The site on this putative glucuronosyltransferase from Klebsiella pneumoniae poses a mixed chemical problem. Hydrophobic side chains from strands, helices and loops lie among lysines, an arginine and neutral polar groups, so a binder has to cover the greasy surface without leaving its polar neighbours stripped of water and unpaired. All the structures and outcomes described here were computed, and none was measured.

Target sequence: MSTPLVSVILPAFNAEMFLRESISSILNQSLKNIELVIINDGSTDSTEDIIKSFSDNRIVYLKNTINLGIIKTLNKGIDNAKGKYIARMDADDISMAK

Starting nanobody: EVQLVESGGGLVQPGGSLRLSCAASGVTFSHYVMGWFRQAPGKGREFVATHLEIFGLGRTNYADSVKGRFTISRDNAGNSVYLQMNSLRAEDTAVYYCLFEDLEGGTGPTGIEYWGQGTQVTVSS

Numbering runs sequentially along each chain, with no antibody scheme. At the start, the nanobody's CDR2 lay across target Val8, Ile26, Gln29 and Met89, CDR1 touched target Leu31 and Tyr85, and CDR3 paired two glutamates with target Lys84. A script chose the edits, always in the binder, and made each mutant from the best design so far, which I call the working design.

## Mutant 1: F55R/G56E/G111Y

Binder Phe55 rested against target Val8, Ile26, Gln29 and Met89, while Gly56 had no steady partner and Gly111 grazed target Leu5. The edits greatly weakened predicted binding and were dropped. No reliable pose emerged. Putting a charge against a largely hydrophobic patch may have been costly, though replacing two glycines could also have strained the loops.

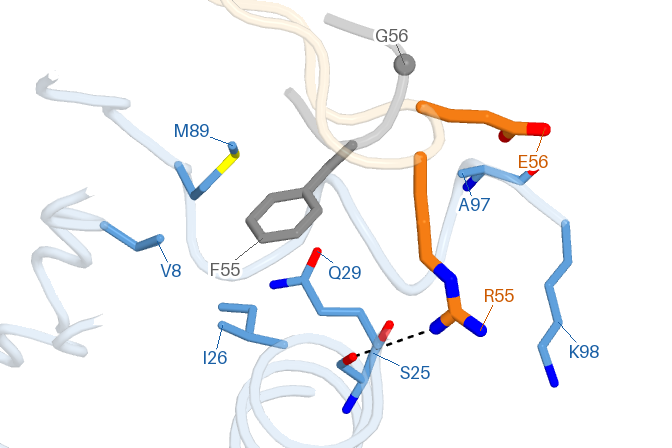
F55R and G56E near target Val8, Ile26, Gln29 and Met89, with old side chains gray, new ones orange and target residues blue. Throughout, dashed lines are the polar contacts of just the one model drawn; some don't hold up in repeat predictions, and the text doesn't count them.

## Mutant 2: H31Y/F55M/R59D

Binder His31 leaned on target Leu31, Phe55 covered the patch around target Ile26, and Arg59 hydrogen-bonded to the backbone of target Arg88. Computed against the working design, the outcome was positive for binding, and all three edits were carried forward.

Tyr31 kept the leucine contact and added a hydrogen bond to target Gln29. Met55 occupied much the same patch, trading target Val8 for Ser25. Asp59 kept the backbone bond, packed against target Ala87 and Arg88, and formed a salt bridge with the latter. Binder framework residues Thr60 and Asn61 gained hydrogen bonds to target Arg88, and Asn61 another to the backbone of target Ile86, although binder Leu52 left target Tyr85. Replacing like charges with a complementary pair is an attractive explanation, but the edits were not tested separately.

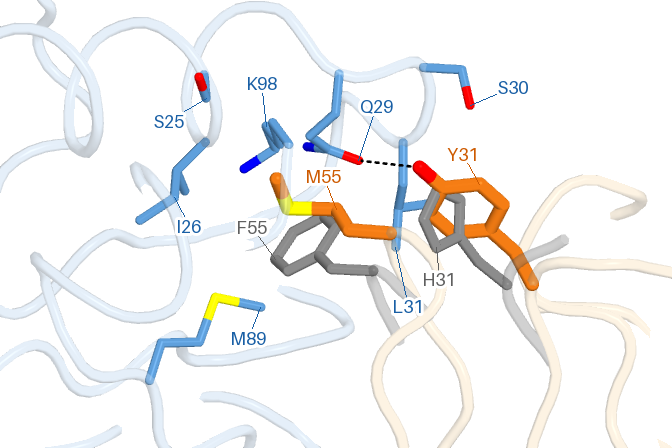
F55M and H31Y with target Ser25, Ile26, Gln29, Leu31 and Met89.

## Mutant 3: Y31V/L99P/L103P

Binder Tyr31 engaged target Gln29 and Leu31. In CDR3, Leu99 brushed target Tyr85, and Leu103 sat among target Leu5, Leu31 and Tyr85. After these edits the binder showed a large loss in predicted affinity, and they were discarded. The complex could not be modelled with confidence. Each proline removes a backbone NH and restricts the chain, so the pair may have distorted CDR3.

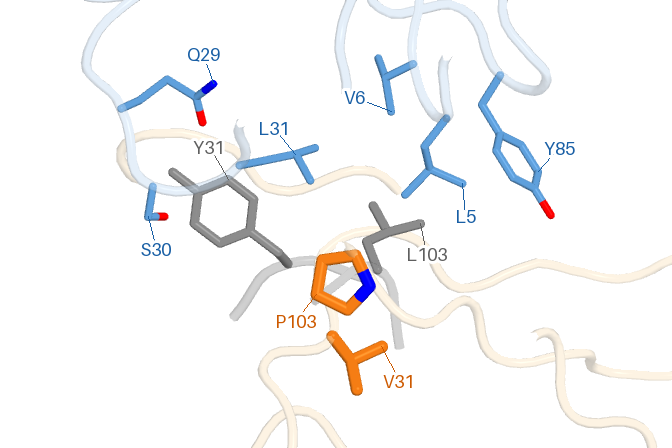
L103P and Y31V with target Leu5, Gln29, Leu31 and Tyr85.

## Mutant 4: V33I/G111L

Binder Val33 in CDR1 touched target Tyr85, and Gly111 lay just within reach of target Leu5. Against the working design, this mutant was predicted to lose heavily on binding. It had no dependable pose. Both edits add bulk, so crowding is plausible, but I could not assign it to either position.

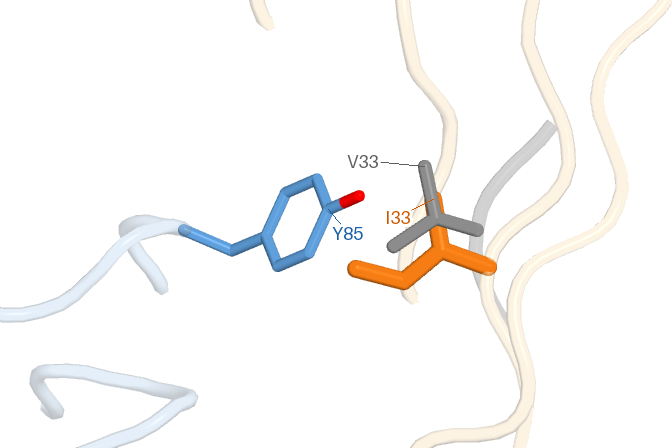
V33I beside target Tyr85.

## Mutant 5: Y31F/M55F/P109S

Binder Tyr31 hydrogen-bonded to target Gln29, Met55 contacted target Ser25, Ile26, Gln29 and Met89, and Pro109 touched target Thr3. For this mutant, the modelled interface bound far worse, and the working design stood. The new contacts were uncertain. Phenylalanine lacks tyrosine's hydroxyl and serine is more flexible than proline, either of which might have added to any cost of reverting position 55.

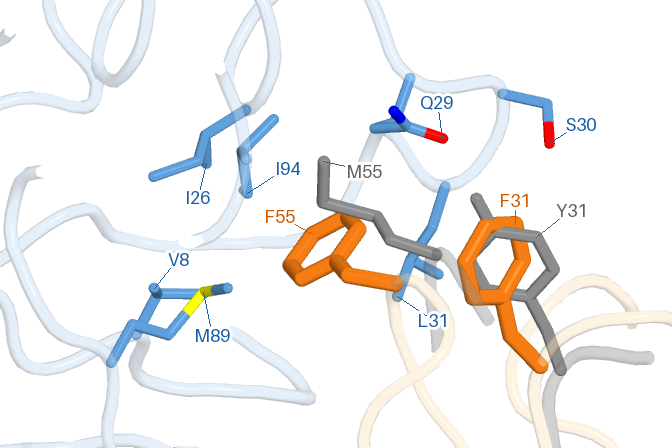
M55F and Y31F with target Val8, Ile26, Gln29, Leu31 and Met89.

## Mutant 6: V33L/M55F/D59R

Binder Val33 met target Tyr85, Met55 reached target Ser25 and Ile26 on the helix, and Asp59 paired with target Arg88. After the edits, the binder was expected to bind more loosely, and they were not kept.

Leu33 still touched the tyrosine. Phe55 regained target Val8 but lost both helix contacts. Arg59 bonded to the backbone of target Ile86, while the salt bridge disappeared, as did the bonds from binder Thr60 to target Arg88 and binder Asn61 to target Ile86. This suggests that the earlier gain owed something to position 55, 59 or both.

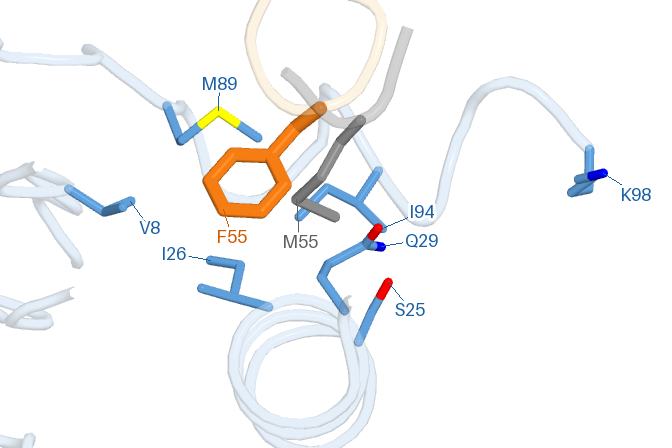
M55F with target Val8, Ser25, Ile26, Gln29 and Met89.

## Mutant 7: Y31W/G111V

Binder Tyr31 spanned target Gln29 and Leu31, whereas Gly111 scarcely met target Leu5. The pair sharply weakened computed binding and was set aside. No trustworthy pose was found. The larger indole may not fit where the phenol did, or a branched valine may not suit the backbone shape at 111.

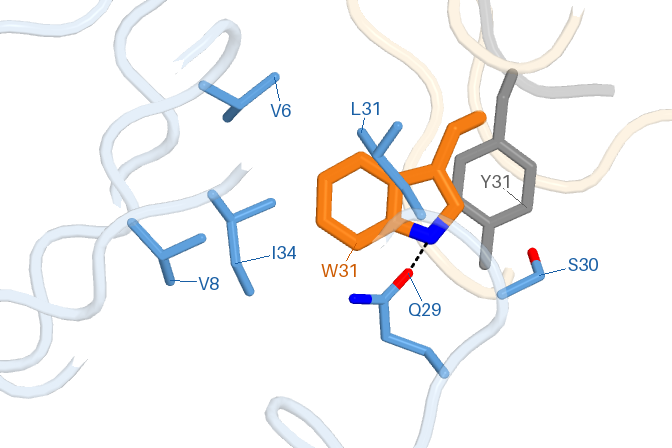
Y31W with target Val6, Gln29, Ser30 and Leu31.

## Mutant 8: P109N

Binder Pro109 in CDR3 rested on target Thr3, near the amino terminus. The computed effect of this single edit was positive for binding, and it joined the working design.

Asn109 now lay against target Lys32 and Asn33, and binder Leu52 picked up target Val6. Here the credit belongs to one edit. Releasing the proline ring probably let CDR3 settle against a polar target loop, where an amide is a reasonable neighbour.

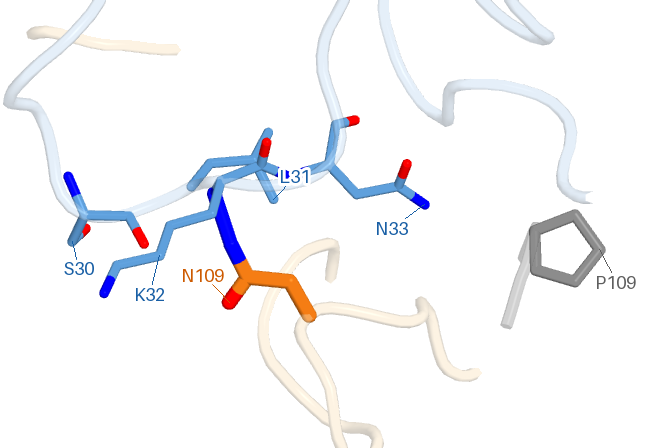
P109N with target Ser30, Leu31, Lys32 and Asn33, the old binder superposed on the new pose.

## Mutant 9: I54D/M55R/L57F

Binder Ile54, Met55 and Leu57 clustered around target Met89, with Met55 also reaching the helix. The mutant showed a steep loss in predicted affinity relative to the working design. Its placement was unresolved, but burying two charges around a methionine would be expected to carry a heavy desolvation cost.

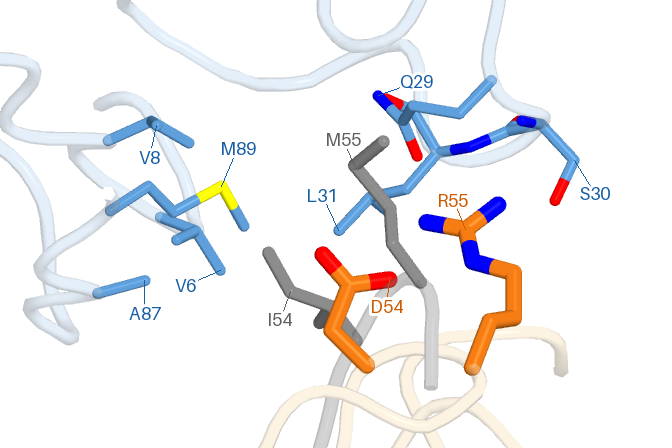
M55R and I54D, overlaid on the earlier pose, with target Val8, Gln29, Ala87 and Met89.

## Mutant 10: I54V/D59R

Binder Ile54 touched target Met89, and Asp59 held both the backbone and the charged group of target Arg88. In the prediction, this mutant lost to the working design on binding by a wide margin. It gave no convincing complex. I suspect repulsion between the arginines, though the shorter valine may also have cost some packing.

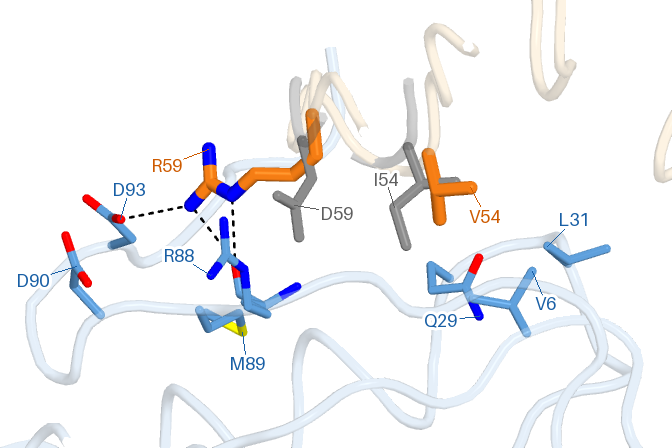
D59R and I54V with target Leu31, Arg88, Met89 and Asp90.

## Mutant 11: V33H/L99I/L103F

Binder Val33 and Leu103 both pressed on target Tyr85, with Leu99 at its fringe. This mutant's interface was predicted to bind much worse, and it was dropped. With no firm pose to inspect, I can only suggest that two new rings overcrowded a space that had accommodated aliphatic side chains.

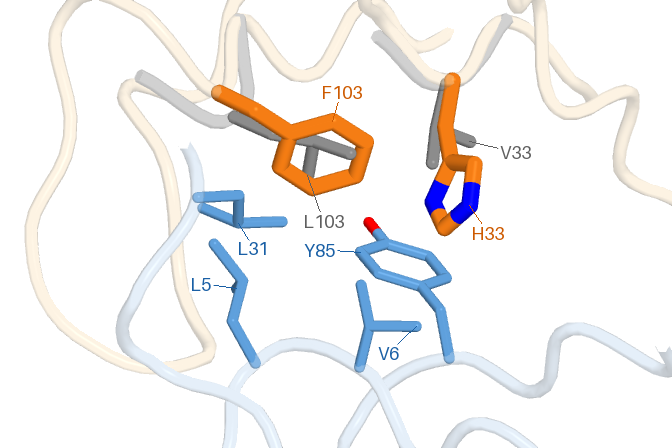
L103F and V33H, overlaid on the earlier pose, with target Leu5, Val6, Leu31 and Tyr85.

## Mutant 12: T50S/D59Y/N109D

Binder Thr50 skimmed target Tyr85, Asp59 bridged to target Arg88, and Asn109 lay on target Lys32 and Asn33. After the edits, the binder was modelled as binding far more loosely, so the working design remained.

Ser50 had no steady contact, and Asp109 retained only target Asn33. Tyr59 preserved the packing and backbone bond but lacked the salt bridge, and binder Thr60 and Asn61 each lost a hydrogen bond. That fits a role for negative charge at 59, although the other edits may share the blame.

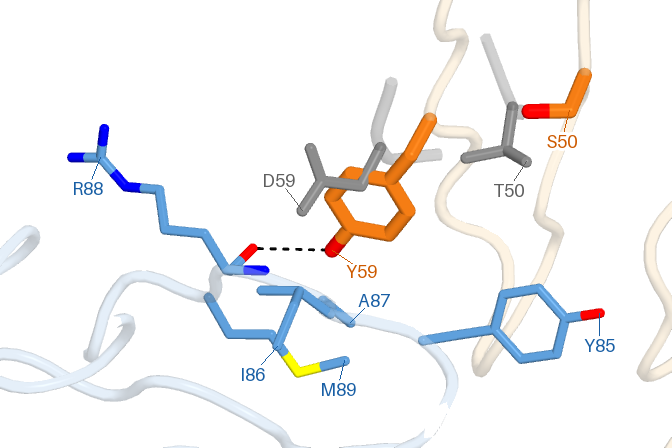
D59Y and T50S with target Tyr85, Ile86, Ala87 and Arg88.

## Mutant 13: T50V/L52P/L103I

Binder Thr50 lightly touched target Tyr85, Leu52 covered target Val6 and Ala87, and Leu103 contacted target Leu5, Leu31 and Tyr85. The edits severely weakened predicted binding and were abandoned. The binder found no well-defined position. Proline may have deformed CDR2, and the branching of Ile103 close to the backbone could have disturbed its fit.

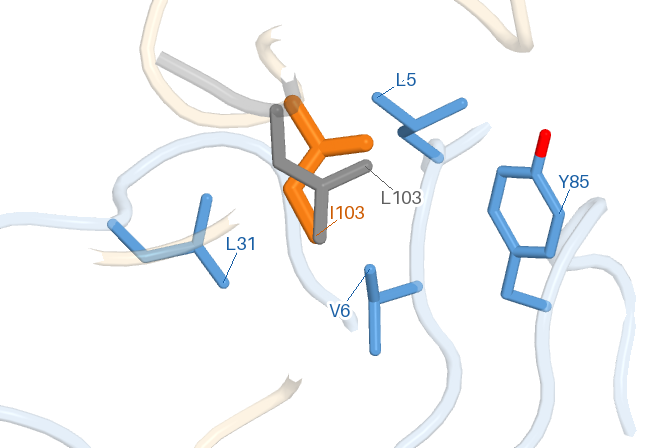
L103I with target Leu5, Val6, Leu31 and Tyr85.

## Mutant 14: L52P/L57Q/E104Y

Binder Leu52 lay on target Val6 and Ala87, Leu57 on target Met89, and Glu104 hydrogen-bonded to target Ser30. Computed against the working design, the result was strongly negative for binding. No contacts could be trusted. Proline at 52 was again a suspect, along with a polar glutamine beside the target's methionine.

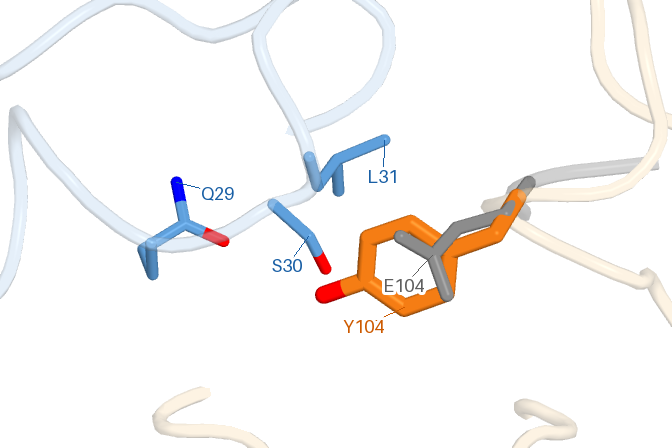
E104Y, overlaid on the earlier pose, with target Gln29, Ser30 and Leu31.

## Mutant 15: I54H/L103D

Binder Ile54 contacted target Met89, and Leu103 nestled among target Leu5, Leu31 and Tyr85. The mutant showed a large drop in modelled affinity and was not retained. Its binding mode was unclear. Both edits put polar groups into hydrophobic contacts, and a carboxylate at 103 would probably be hard to bury.

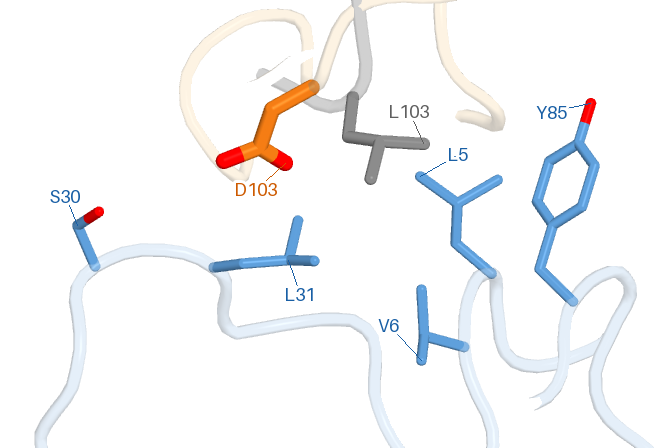
L103D, overlaid on the earlier pose, with target Leu5, Val6, Leu31 and Tyr85.

## Mutant 16: M55T/L99W/G111E

Binder Met55 stretched between the target's helix and its Met89, while Leu99 and Gly111 made glancing contacts with target Tyr85 and Leu5, respectively. Against the working design, the mutant was expected to lose badly on binding. No secure pose resulted. Threonine may be too short to stand in for methionine, and the other positions may have little room for larger residues.

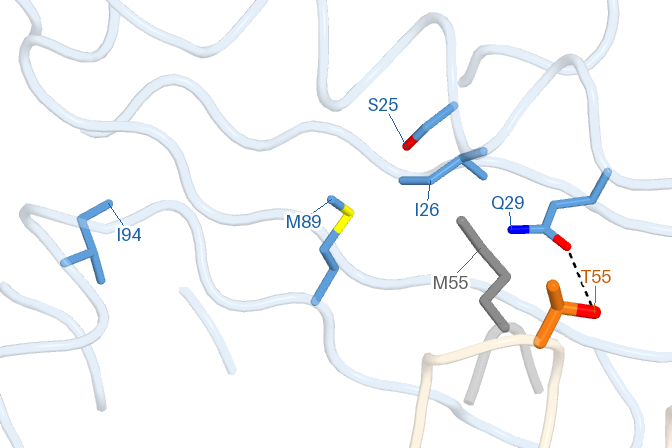
M55T with target Ser25, Ile26, Gln29, Met89 and Ile94.

## Mutant 17: L52I/T107H

Binder Leu52 packed against target Val6 and Ala87, and Thr107 in CDR3 had no lasting target contact. For this mutant the interface was predicted to bind better, and it became the working design.

Ile52 kept the same partners, and His107 likewise made no steady contact. Binder Leu57 gained target Ile94, while Asp59 gave up target Ala87. The altered branching may have nudged CDR2, but the contacts do not really explain the gain or show which edit produced it.

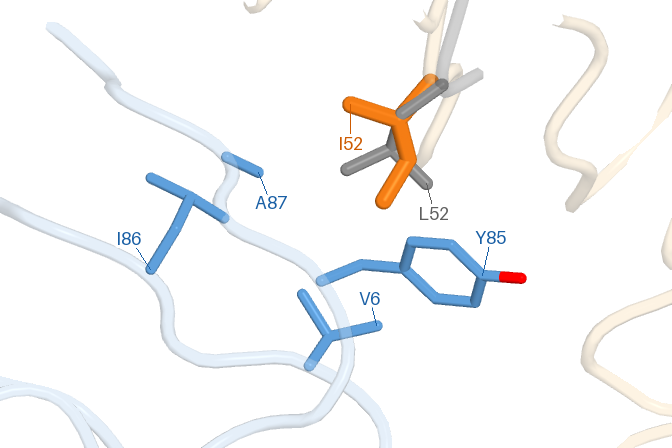
L52I with target Val6, Tyr85, Ile86 and Ala87.

## Mutant 18: D59L

Binder Asp59 held target Arg88 through packing, a bond to its backbone and a salt bridge. After this edit, the binder was predicted to bind much more loosely, and aspartate stayed. There was no credible pose, but this edit did isolate the position. Leucine has roughly aspartate's shape without its charge or side-chain hydrogen bonding, which points to the carboxylate as the important feature.

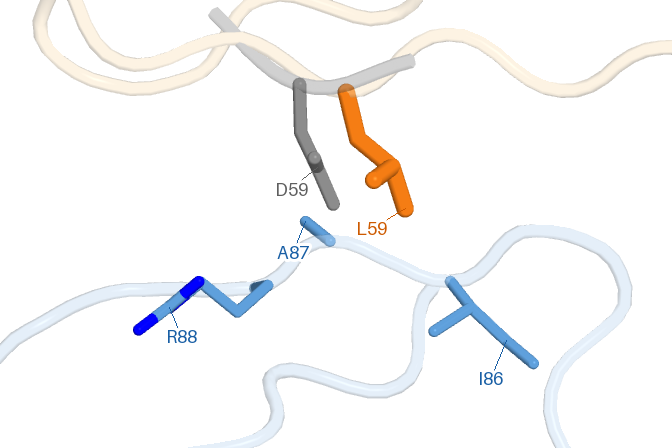
D59L with target Ile86, Ala87 and Arg88.

## Mutant 19: D59E/E101K/T110V

Binder Asp59 paired with target Arg88, Glu101 formed a salt bridge with target Lys84 and a hydrogen bond with target Tyr85, and Thr110 grazed target Leu5. The edits greatly weakened computed binding and were rejected. The geometry was left uncertain. Lysine facing lysine is a likely cause, though glutamate at 59 may also have been too long despite keeping the charge.

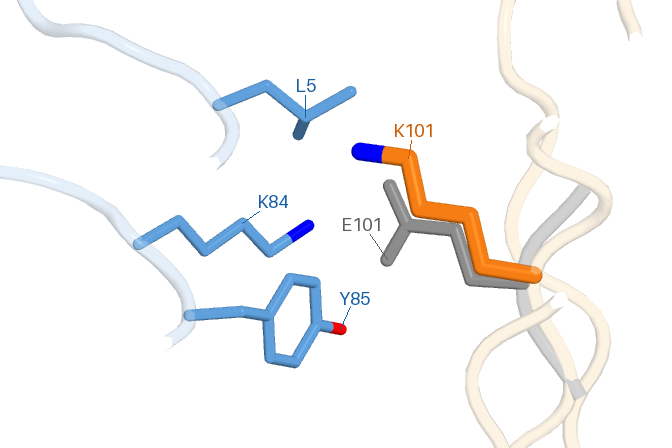
E101K, overlaid on the earlier pose, with target Leu5, Lys84 and Tyr85.

## The resulting design

The best design overall was mutant 17, which carried H31Y/L52I/F55M/R59D/T107H/P109N. It was predicted to bind far better than the starting nanobody, and its interface was modelled with confidence.

Final sequence: EVQLVESGGGLVQPGGSLRLSCAASGVTFSYYVMGWFRQAPGKGREFVATHIEIMGLGDTNYADSVKGRFTISRDNAGNSVYLQMNSLRAEDTAVYYCLFEDLEGGHGNTGIEYWGQGTQVTVSS

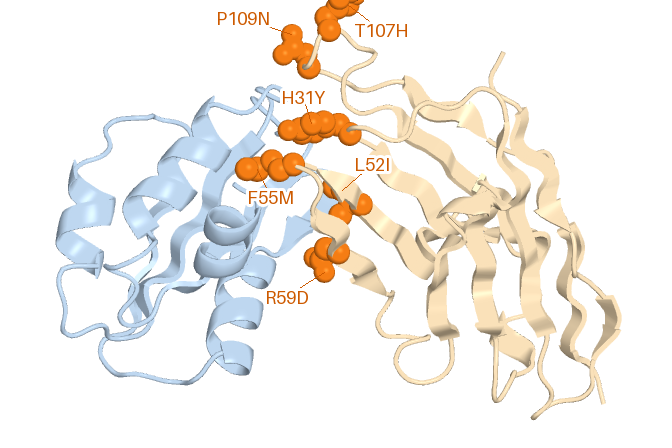
The whole final complex, with the target pale blue, the binder pale orange and side chains that differ from the start as orange spheres.

## What this target wants

The predictions favor flexible or aliphatic side chains over the hydrophobic surface. In CDR2, Ile52 covered target Val6 and Ala87, while binder Ile54, Met55 and Leu57 surrounded target Met89, with Met55 extending to target Ser25 and Ile26. Binder Val33 and Leu103 flanked target Tyr85, and Leu103 also reached target Leu5, Val6 and Leu31.

Around that core they favor acids facing the target's bases: Asp59 for target Arg88, and Glu101 and Glu113 for target Lys84. Hydrogen bonds completed the rim, from binder Tyr31 to target Gln29, Glu104 to target Ser30, and framework Thr60 and Asn61 to target Arg88 and Ile86. Binder Asn109 ended up bonding through its backbone to target Asn33. Only Asp59 and Asn109 were supported by single edits, so the other preferences are less certain.

The predictions argue against charges in the hydrophobic contacts, positive residues opposite target Lys84 or Arg88, and loss of the binder's aspartate at 59. New prolines in the binding loops, extra bulk around target Tyr85 and replacement of binder Gly111 also look best avoided, though each was tried only alongside other edits.